The target is a ricin B lectin domain-containing protein from Streptomyces.

Target sequence: MLAAVTVPPASAATPPPTAGKYTVRVAHSGKCLGPRDDSTAEGVVIVQQPCDGRPSQKVTLITARGDIPANSFFFRTSTGLCWNVKDNIHHVGVPIIQWPCSRAMNEVFTAYGDHHPWDGYILRTHTTRPKYWNCLHIRDASTADDATLIQHPCNLHGDGILNDTFHLTPA

Starting nanobody, numbered sequentially rather than by an antibody scheme: QVQLVESGGGLVRTGGSLRLSCAASGSNVFILETKWYRQAPGLQREWIATIKQDGSTKYASSVEGRFTGSRENEETVYLYLNNLEPEDTAVYYCEVSLLGRRRSYWGQGTQVTVSS

The predicted pose of the binder on its target:
């Protein structure tokens, strides 16, 4: 009998995230993101797994600067790699991998959620084809371990599934 | 403090053209979907166009072939009104859905008047 007593204020705006170290948890499954099998290898996909505090489930958000929206970041892994939209491909379903940090646009993710998701953020990807917009999703809204983090068209109004909604918890 | 502004209305002769603009401003705004409506005096508000995030469009039969919606960028959408007729005289409104926001937003409208 505990969780029902600590409801956050409904009207408080969620501030943009700041640079710093975080655990990234996806709302629909409650699971944490990290490289498959805790691998340190380049090119390994980012997946969801039970949250257990391990270093591979922590990322450092580094402010990205330039001709880009406010609240844009590189997501640096615990081993010094960066989250990266594989091969800078615009397509639906392209996985997010860990890759040597290049500061290219396919390593930039922009956070949105300053109005409604008092419990999370939408994370927009960037590729070389900016006319259509993608956001981070867990593939197929799967709740299984090892379900892959991908890019997928950003959701209209939130569909209640929340496989595109992420909590950034200071670590 | 999201602000949504329609503009581009005015007086035009039959057969003329106008470009309406729907622009969102504020911290971290990103239009995902825009719907256009119009309301002629004494009538109910009528849906006329939808511009989806993937660039696809739908139109009411009353305007299909004459009106074209397009997205300019993350914050601005246009509606091109061609071959205007007096029956197109109305206040035009846009309704937008923004990324990371659960409600939609409306502007105050822009008047289009088509004379013979």
């Amino acid at each position: 009998m505990l969780a029902a007593v600590t409801v956050p204020p409904a009207s408080a705006a969620t501030p943009p995230p700041t640079a710093g170290k975080y655990t990234v948890r996806v709302a629909h499954s409650g699971k944490c993101l990290g490289p498959r099998d805790d691998s340190t290898a380049e090119g390994v996909v980012i997946v969801q797994q039970p949250c257990d505090g391990r270093p591979s489930q922590k990322v450092t958000l580094i402010t990205a600067r330039g001709d880009i929206p406010a609240n844009s970041f590189f997501f640096r892994t615990s081993t010094g790699l960066c989250w990266n939209v594989k091969d800078n491909i615009h397509h639906v379903g392209v996985p997010i991998i860990q890759w040597p940090c290049s500061r290219a646009m396919n390593e930039v993710f922009t956070a949105y959620g300053d109005h409604h998701p008092w419990d999370g953020y939408i994370l927009r990807t960037h590729t070389t084809r900016p006319k259509y917009w993608n956001c981070l999703h867990i593939r197929d809204a799967s709740t299984a371990d090892d379900a892959t983090l991908i890019q997928h068209p950003c959701n209209l109004h939130g569909d209640g599934i929340l496989n595109d909604t992420f909590h950034l918890t200071p670590a | 403090q999201v602000q949504l502004v329609e503009s581009g209305g005015g007086l035009v002769r039959t057969g003329g053209s106008l470009r309406l603009s729907c622009a969102a401003s504020g911290s971290n705004v990103f239009i995902l979907e825009t719907k256009w409506y119009r309301q002629a005096p004494g009538l109910q508000r009528e849906w006329i166009a939808t511009i989806k995030q993937d660039g696809s469009t739908k139109y009411a039969s009353s305007v299909e072939g004459r009106f074209t919606g397009s997205r300019e960028n993350e914050e601005t959408v246009y509606l091109y009104l061609n071959n205007l007729e007096p029956e197109d005289t109305a206040v035009y409104y846009c309704e937008v859905s923004l990324l990371g926001r659960r409600r939609s937003y409306w502007g105050q409208g822009t008047q289009v008047t088509v004379s013979s």

Nothing here was measured; all structures and outcomes are computed predictions.

## Trial 1: N28F+V29A+Q53F+S97Y

Of the starting design and the N28F+V29A+Q53F+S97Y variant, the better predicted binder was the starting design. Binder N28 and Q53 had donated hydrogen bonds to the target backbone at A111 and C154, which phenylalanine cannot do. Binder S97 had rested on target L156, while V29 had no lasting contact. The variant could not be placed reliably, and no single change could be blamed.

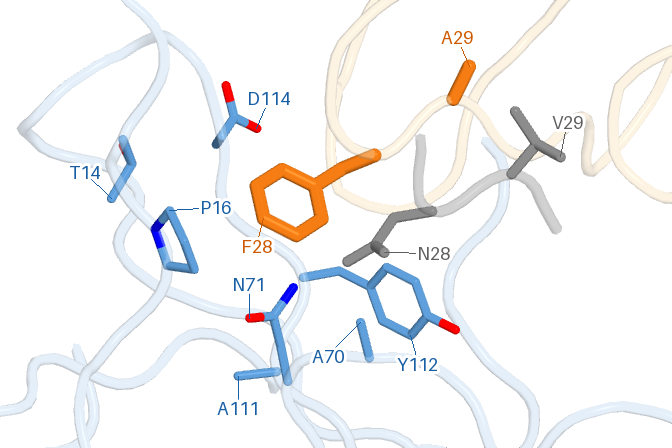
N28F and V29A, with old side chains in gray and new in orange, near target N71, A111 and Y112 in blue. These views use one predicted model apiece and draw its polar contacts as dashes; the discussion ignores those that don't recur across predictions.

## Trial 2: L99F

Built from the starting design, the L99F variant was predicted to be the weaker binder. In CDR3, L99 had lain against a hydrophobic patch formed by target Y112, I122, C135 and C154. With phenylalanine, no dependable binding mode emerged. Both residues are nonpolar, so the larger, rigid ring was probably a poor match in shape.

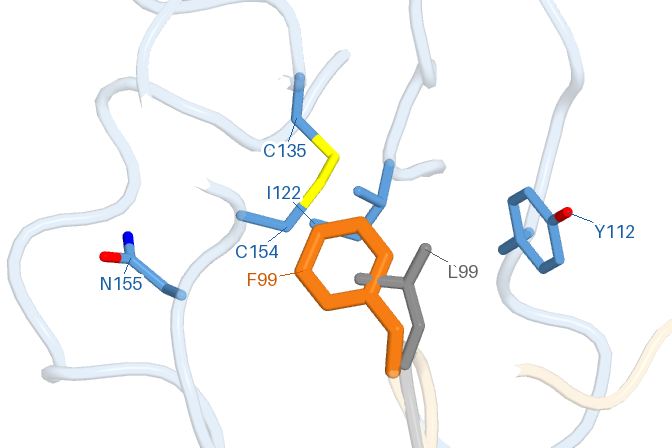
L99F laid onto the earlier design's pose, with target Y112, I122, C135 and C154.

## Trial 3: D54P

For D54P, predicted binding was higher. In CDR2, D54 had only grazed target Y132, whereas proline settled against target W133. Binder L32 also gained contact with target C154, and binder L99 with target R124, although binder Q53 lost its hydrogen bond to the target backbone at C154. A nonpolar ring plausibly suited this aromatic surface better than a carboxylate. D54P was carried forward.

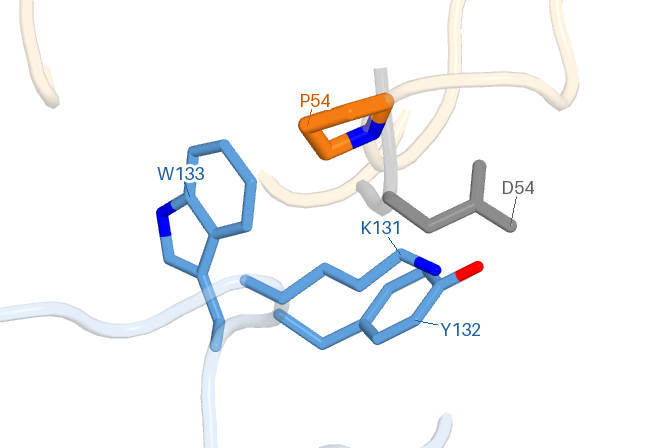
D54P with target K131, Y132 and W133, the old binder laid onto the new pose.

## Trial 4: L99I+R101Y

Set against the best design so far, L99I+R101Y showed superior predicted binding. Isoleucine kept target Y112 and I122 but gave up R124, C135 and C154. Binder R101 had leaned on target D114; the tyrosine instead lay against target H115 and hydrogen-bonded to it.

The nanobody also shifted, bringing its P54 onto target P130 and Y132 and its S97 into a hydrogen bond with target H157, while its G100 lost a backbone hydrogen bond with target D114. The gain may have come from this reseating, but neither change could be credited alone. Both were kept.

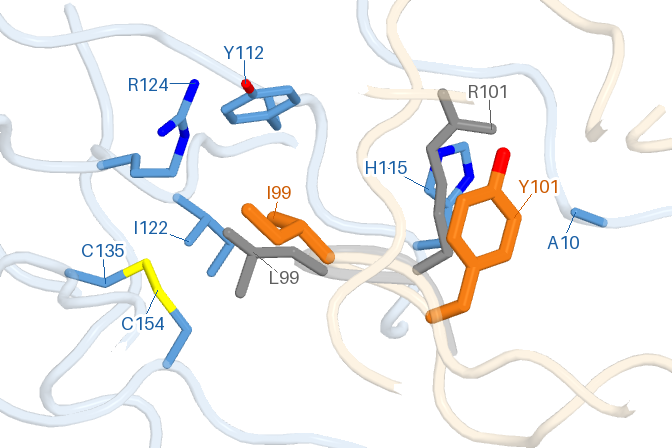
L99I and R101Y with target Y112, H115, I122, R124, C135 and C154.

## Trial 5: L98Y+I99R+R103H+S104G

Between L98Y+I99R+R103H+S104G and the best design so far, the latter was by far the better predicted binder. Binder L98 had only brushed target L156, as binder R103 and S104 had target H157. I99R put a charge where isoleucine had met target Y112 and I122, a likely penalty. That remained an inference, since the changes came together and the variant's placement was uncertain.

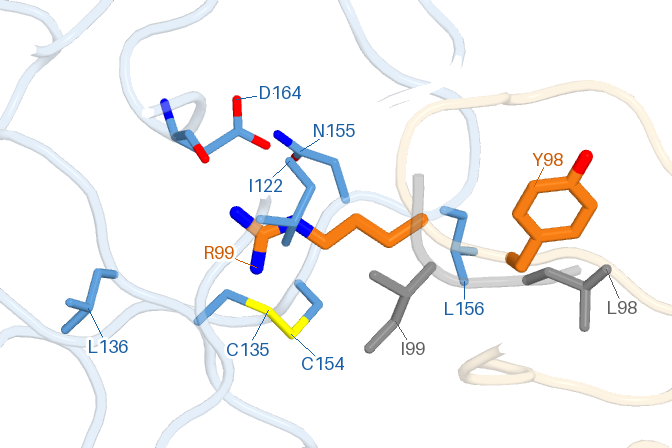
I99R and L98Y laid onto the earlier design's pose, with target I122, C135, C154 and L156.

## Trial 6: S27I+N28M

The S27I+N28M variant, built from the best design so far, was predicted to be neither stronger nor weaker. In CDR1, isoleucine reached target P16, where serine had made no stable contact. Methionine lay along target P16, N71 and Y112 but forfeited asparagine's hydrogen bonds to target N71 and the A111 backbone. New nonpolar contact apparently offset the lost polar bonds, and the variant was set aside.

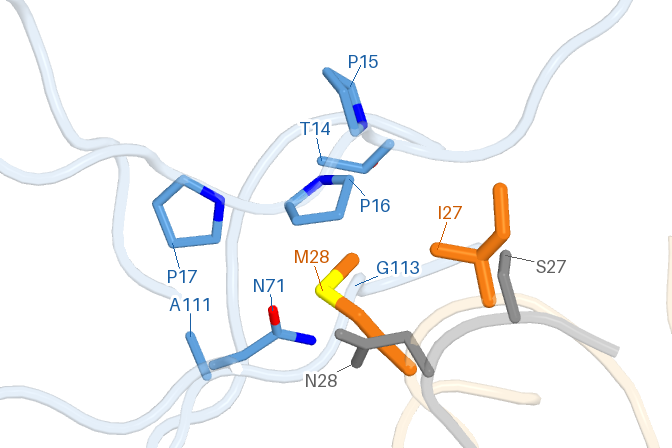
N28M and S27I with target P15, P16, P17, N71 and A111.

## Trial 7: S27I+N28M+V29I+Y105M

For S27I+N28M+V29I+Y105M, modelled binding rose above that of the best design so far. Binder I27 and M28 sat much as in trial 6, with methionine also reaching target P15. Binder S97 again gained contact with target L156, and binder Y101 lost its hydrogen bond to target H115.

Only V29I+Y105M distinguished the two trials, yet position 29 still just skimmed target Y112, and position 105 made no consistent contact before or after. The contacts therefore did not readily explain the gain. All four changes were carried forward.

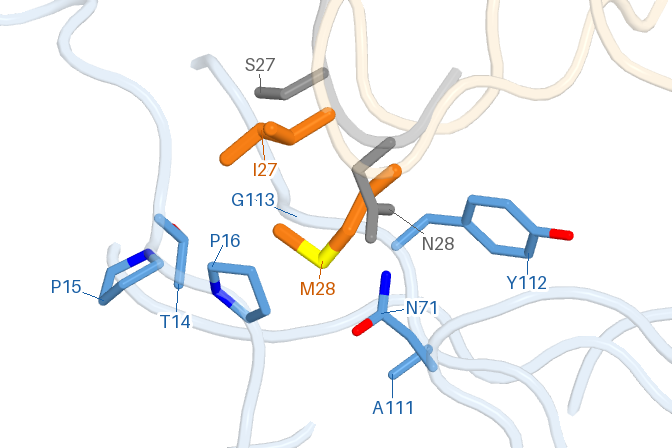
N28M and S27I with target P15, P16, N71, A111 and Y112.

## Trial 8: Q53T+Y101T

Compared with the best design so far, Q53T+Y101T had inferior predicted binding. Binder position 53 still touched target Y132, and position 101 still touched target H115, but glutamine's hydrogen bond to the backbone of target W133 disappeared. Threonine was probably too short to make it, although loss of the tyrosine ring may also have mattered.

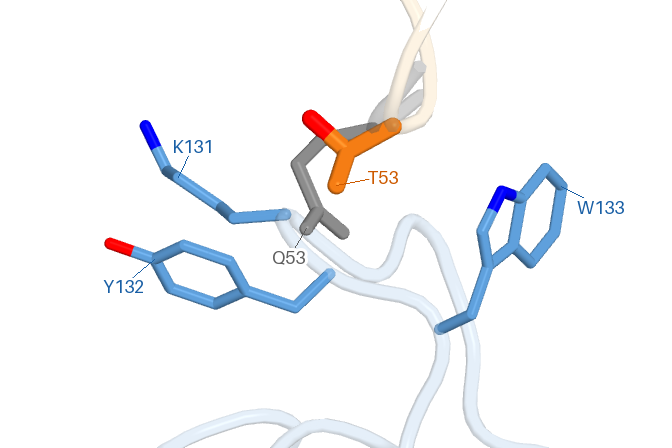
Q53T with target K131, Y132 and W133.

## Trial 9: S97T+I99L+G100E+R103F

Of S97T+I99L+G100E+R103F and the best design so far, the variant was much the poorer predicted binder, and it had no trustworthy placement. Binder S97 had hydrogen-bonded to target H157, and binder G100 had paired backbone to backbone with target H115. Glycine permits loop shapes that other residues resist, making G100E a reasonable suspect, but the trial did not isolate it.

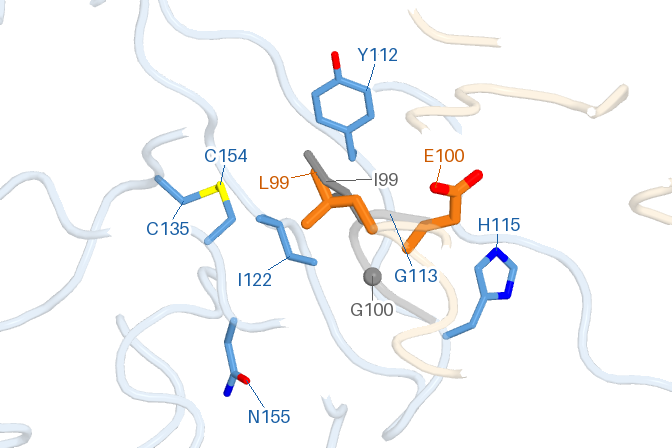
I99L and G100E with target Y112, G113, H115 and I122.

## Trial 10: F30L

Made from the best design so far, the F30L variant was predicted to bind far more weakly. In CDR1, F30 had nestled against target Y112, R124 and W133. Leucine kept both aromatic neighbors but lost the arginine, and binder M28 and E74 slipped off target P15 and P69. A flat ring can pack against both aromatic and guanidinium groups, and leucine apparently could not fill that role.

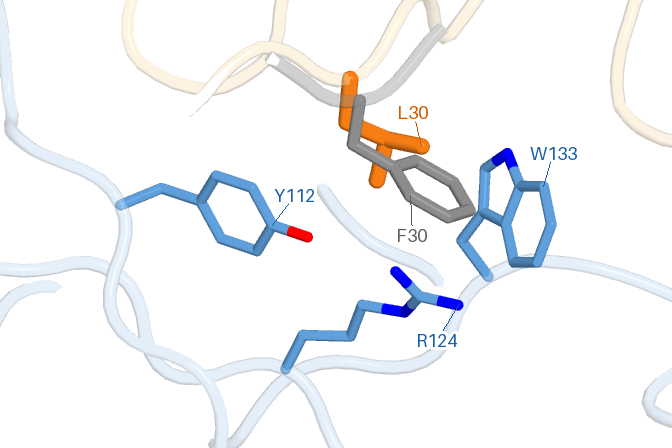
F30L with target Y112, R124 and W133.

## Trial 11: M28S

For M28S, expected binding was lower. Methionine had spanned target P15, P16, N71 and Y112, whereas serine reached only Y112. The small side chain supplied neither methionine's broad contact nor the original asparagine's hydrogen bonds, which probably accounted for the decline.

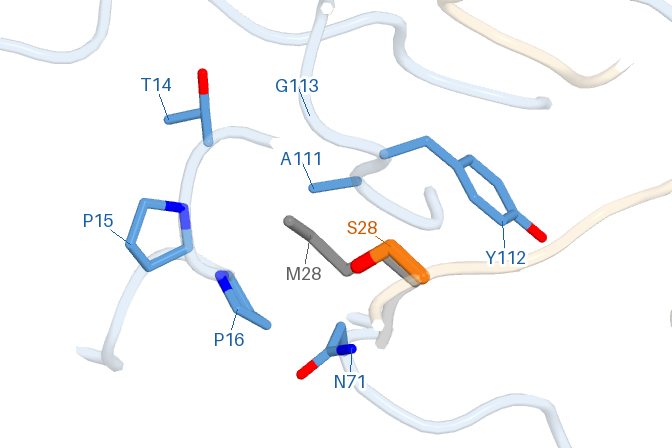
M28S with target P15, P16, N71 and Y112.

## Trial 12: I99L

When I99L was set against the best design so far, predicted binding was about the same. Leucine retained target Y112 and I122 and added C135 and C154, while binder E74 gained a hydrogen bond to target Y112. The extra contacts brought no evident benefit, and I99 stayed. This tolerance hinted that R101Y had mattered more in trial 4, though the surrounding sequence had since changed.

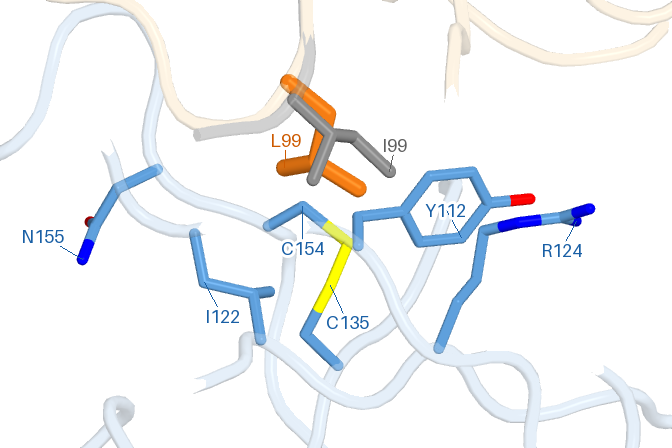
I99L with target Y112, I122, C135 and C154.

## Trial 13: S104N

Between the S104N variant and the best design so far, the better predicted binder was the existing design. Serine had scarcely reached target H157, while asparagine pressed against it and formed a hydrogen bond. However, binder S97 lost its own bond to that histidine and its contact with target L156, and binder M28 left target P15. The new bond seemed to displace a more useful arrangement.

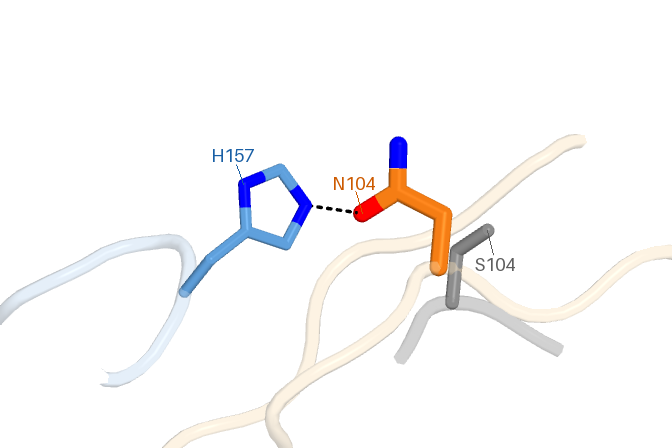
S104N with target H157.

## Trial 14: L32F+S97D+R102Y+R103I

The L32F+S97D+R102Y+R103I variant, derived from the best design so far, was a far weaker binder in the predictions, with no well-defined position on the target. Binder L32 had fitted against target W133, C154 and L156, binder S97 against target L156 and H157, and binder R102 against target H116. Crowding at position 32 or a charge beside target L156 could have been responsible, but the effects were inseparable.

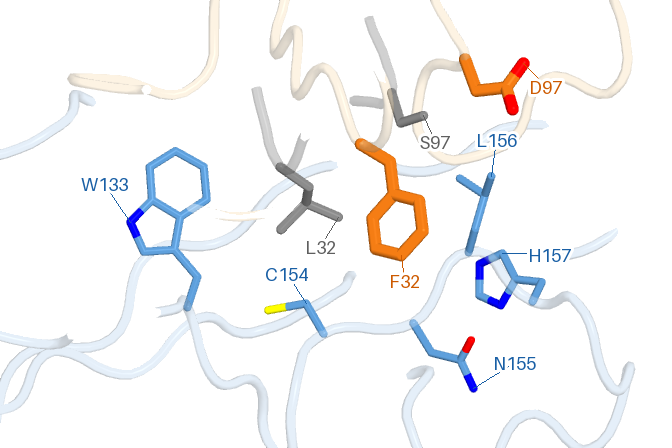
L32F and S97D with target W133, C154, L156 and H157.

## Trial 15: F30R+K52Y

For F30R+K52Y, computed binding was much lower, and the complex could not be modelled with confidence. F30R removed the ring and would have placed a positive charge near target R124, a plausible cause given trial 10. Binder K52 had bonded to target W133 through its backbone, which tyrosine could in principle preserve, although harm from K52Y was not excluded.

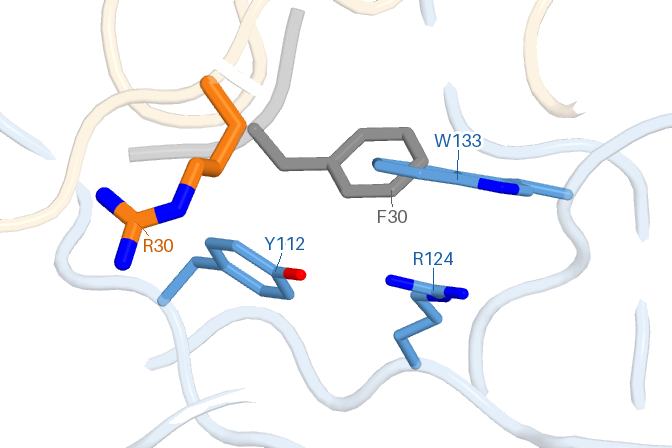
F30R with target Y112, R124 and W133.

## Trial 16: F30M

Against the best design so far, the predicted binding of F30M was greatly inferior. Methionine kept target Y112, R124 and W133 and even added C154, but the nanobody moved. Binder L32 traded target W133 for N155, binder E33 left target L156, and binder M28 left target P15. Together with F30L, this suggested that the site needed an aromatic ring's shape as well as a nonpolar surface.

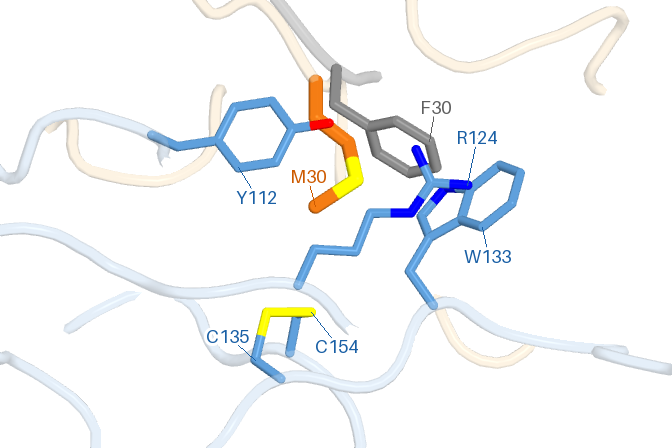
F30M with target Y112, R124, W133 and C154.

## Trial 17: Q53H+P54V+I99Y+Y101L

Of Q53H+P54V+I99Y+Y101L and the best design so far, the latter was predicted to bind far better. The variant found no convincing binding mode. Binder Q53 and P54 had engaged the target loop from P130 to W133, binder I99 had met target Y112 and I122, and binder Y101 had met target H115. A ring at position 99 recalled trial 2, but any of the changes could have contributed.

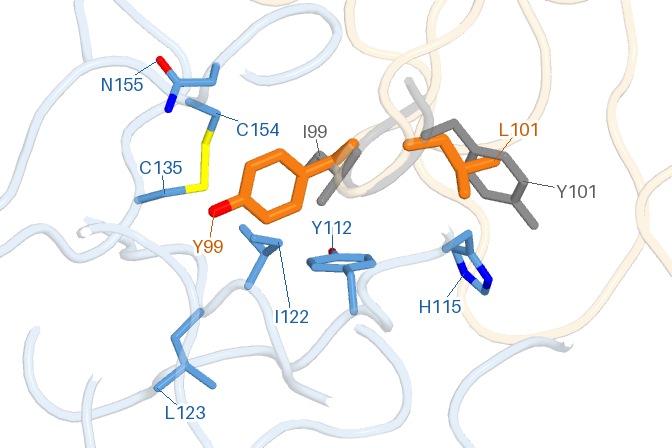
I99Y and Y101L laid onto the earlier design's pose, with target Y112, H115, I122 and C135.

## The resulting design

The best design overall came from trial 7 and carried S27I+N28M+V29I+D54P+L99I+R101Y+Y105M. It was predicted to bind far better than the starting nanobody, with a confidently modelled interface.

Final sequence: QVQLVESGGGLVRTGGSLRLSCAASGIMIFILETKWYRQAPGLQREWIATIKQPGSTKYASSVEGRFTGSRENEETVYLYLNNLEPEDTAVYYCEVSLIGYRRSMWGQGTQVTVSS

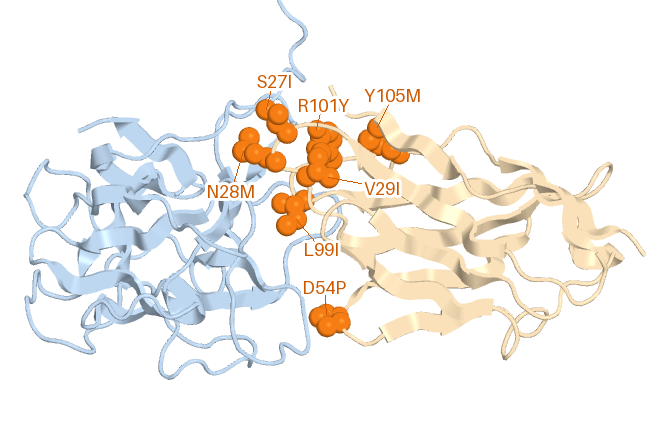
The final complex, with the target in pale blue, the binder in pale orange and side chains that differ from the start as orange spheres.

## What the target asks of a binder

The predictions most clearly favored phenylalanine at binder position 30, against target Y112, R124 and W133; even leucine and methionine were far worse. At position 99, facing target Y112 and I122, they favored a branched aliphatic residue, with isoleucine and leucine about equal. Proline was preferred to aspartate at position 54, beside the target's P130 to W133 loop. At position 28, methionine reached target P15 and P16 and outperformed serine, though it was never shown to beat asparagine by itself.

Other preferences rested on less direct evidence, mostly grouped changes. The favored design had leucine at 32 against target W133, C154 and L156, glutamine at 53 reaching the backbone of target W133, serine at 97 bonded to target H157, and glycine at 100 and tyrosine at 101 against target H115.

The predictions argued against removing the ring at binder position 30, adding one at 99, or placing asparagine at 104 where it could compete for target H157. More tentatively, they disfavored charged side chains at 30, 97, 99 and 100. An added contact was no guarantee of better predicted binding, particularly when it disturbed those already in place.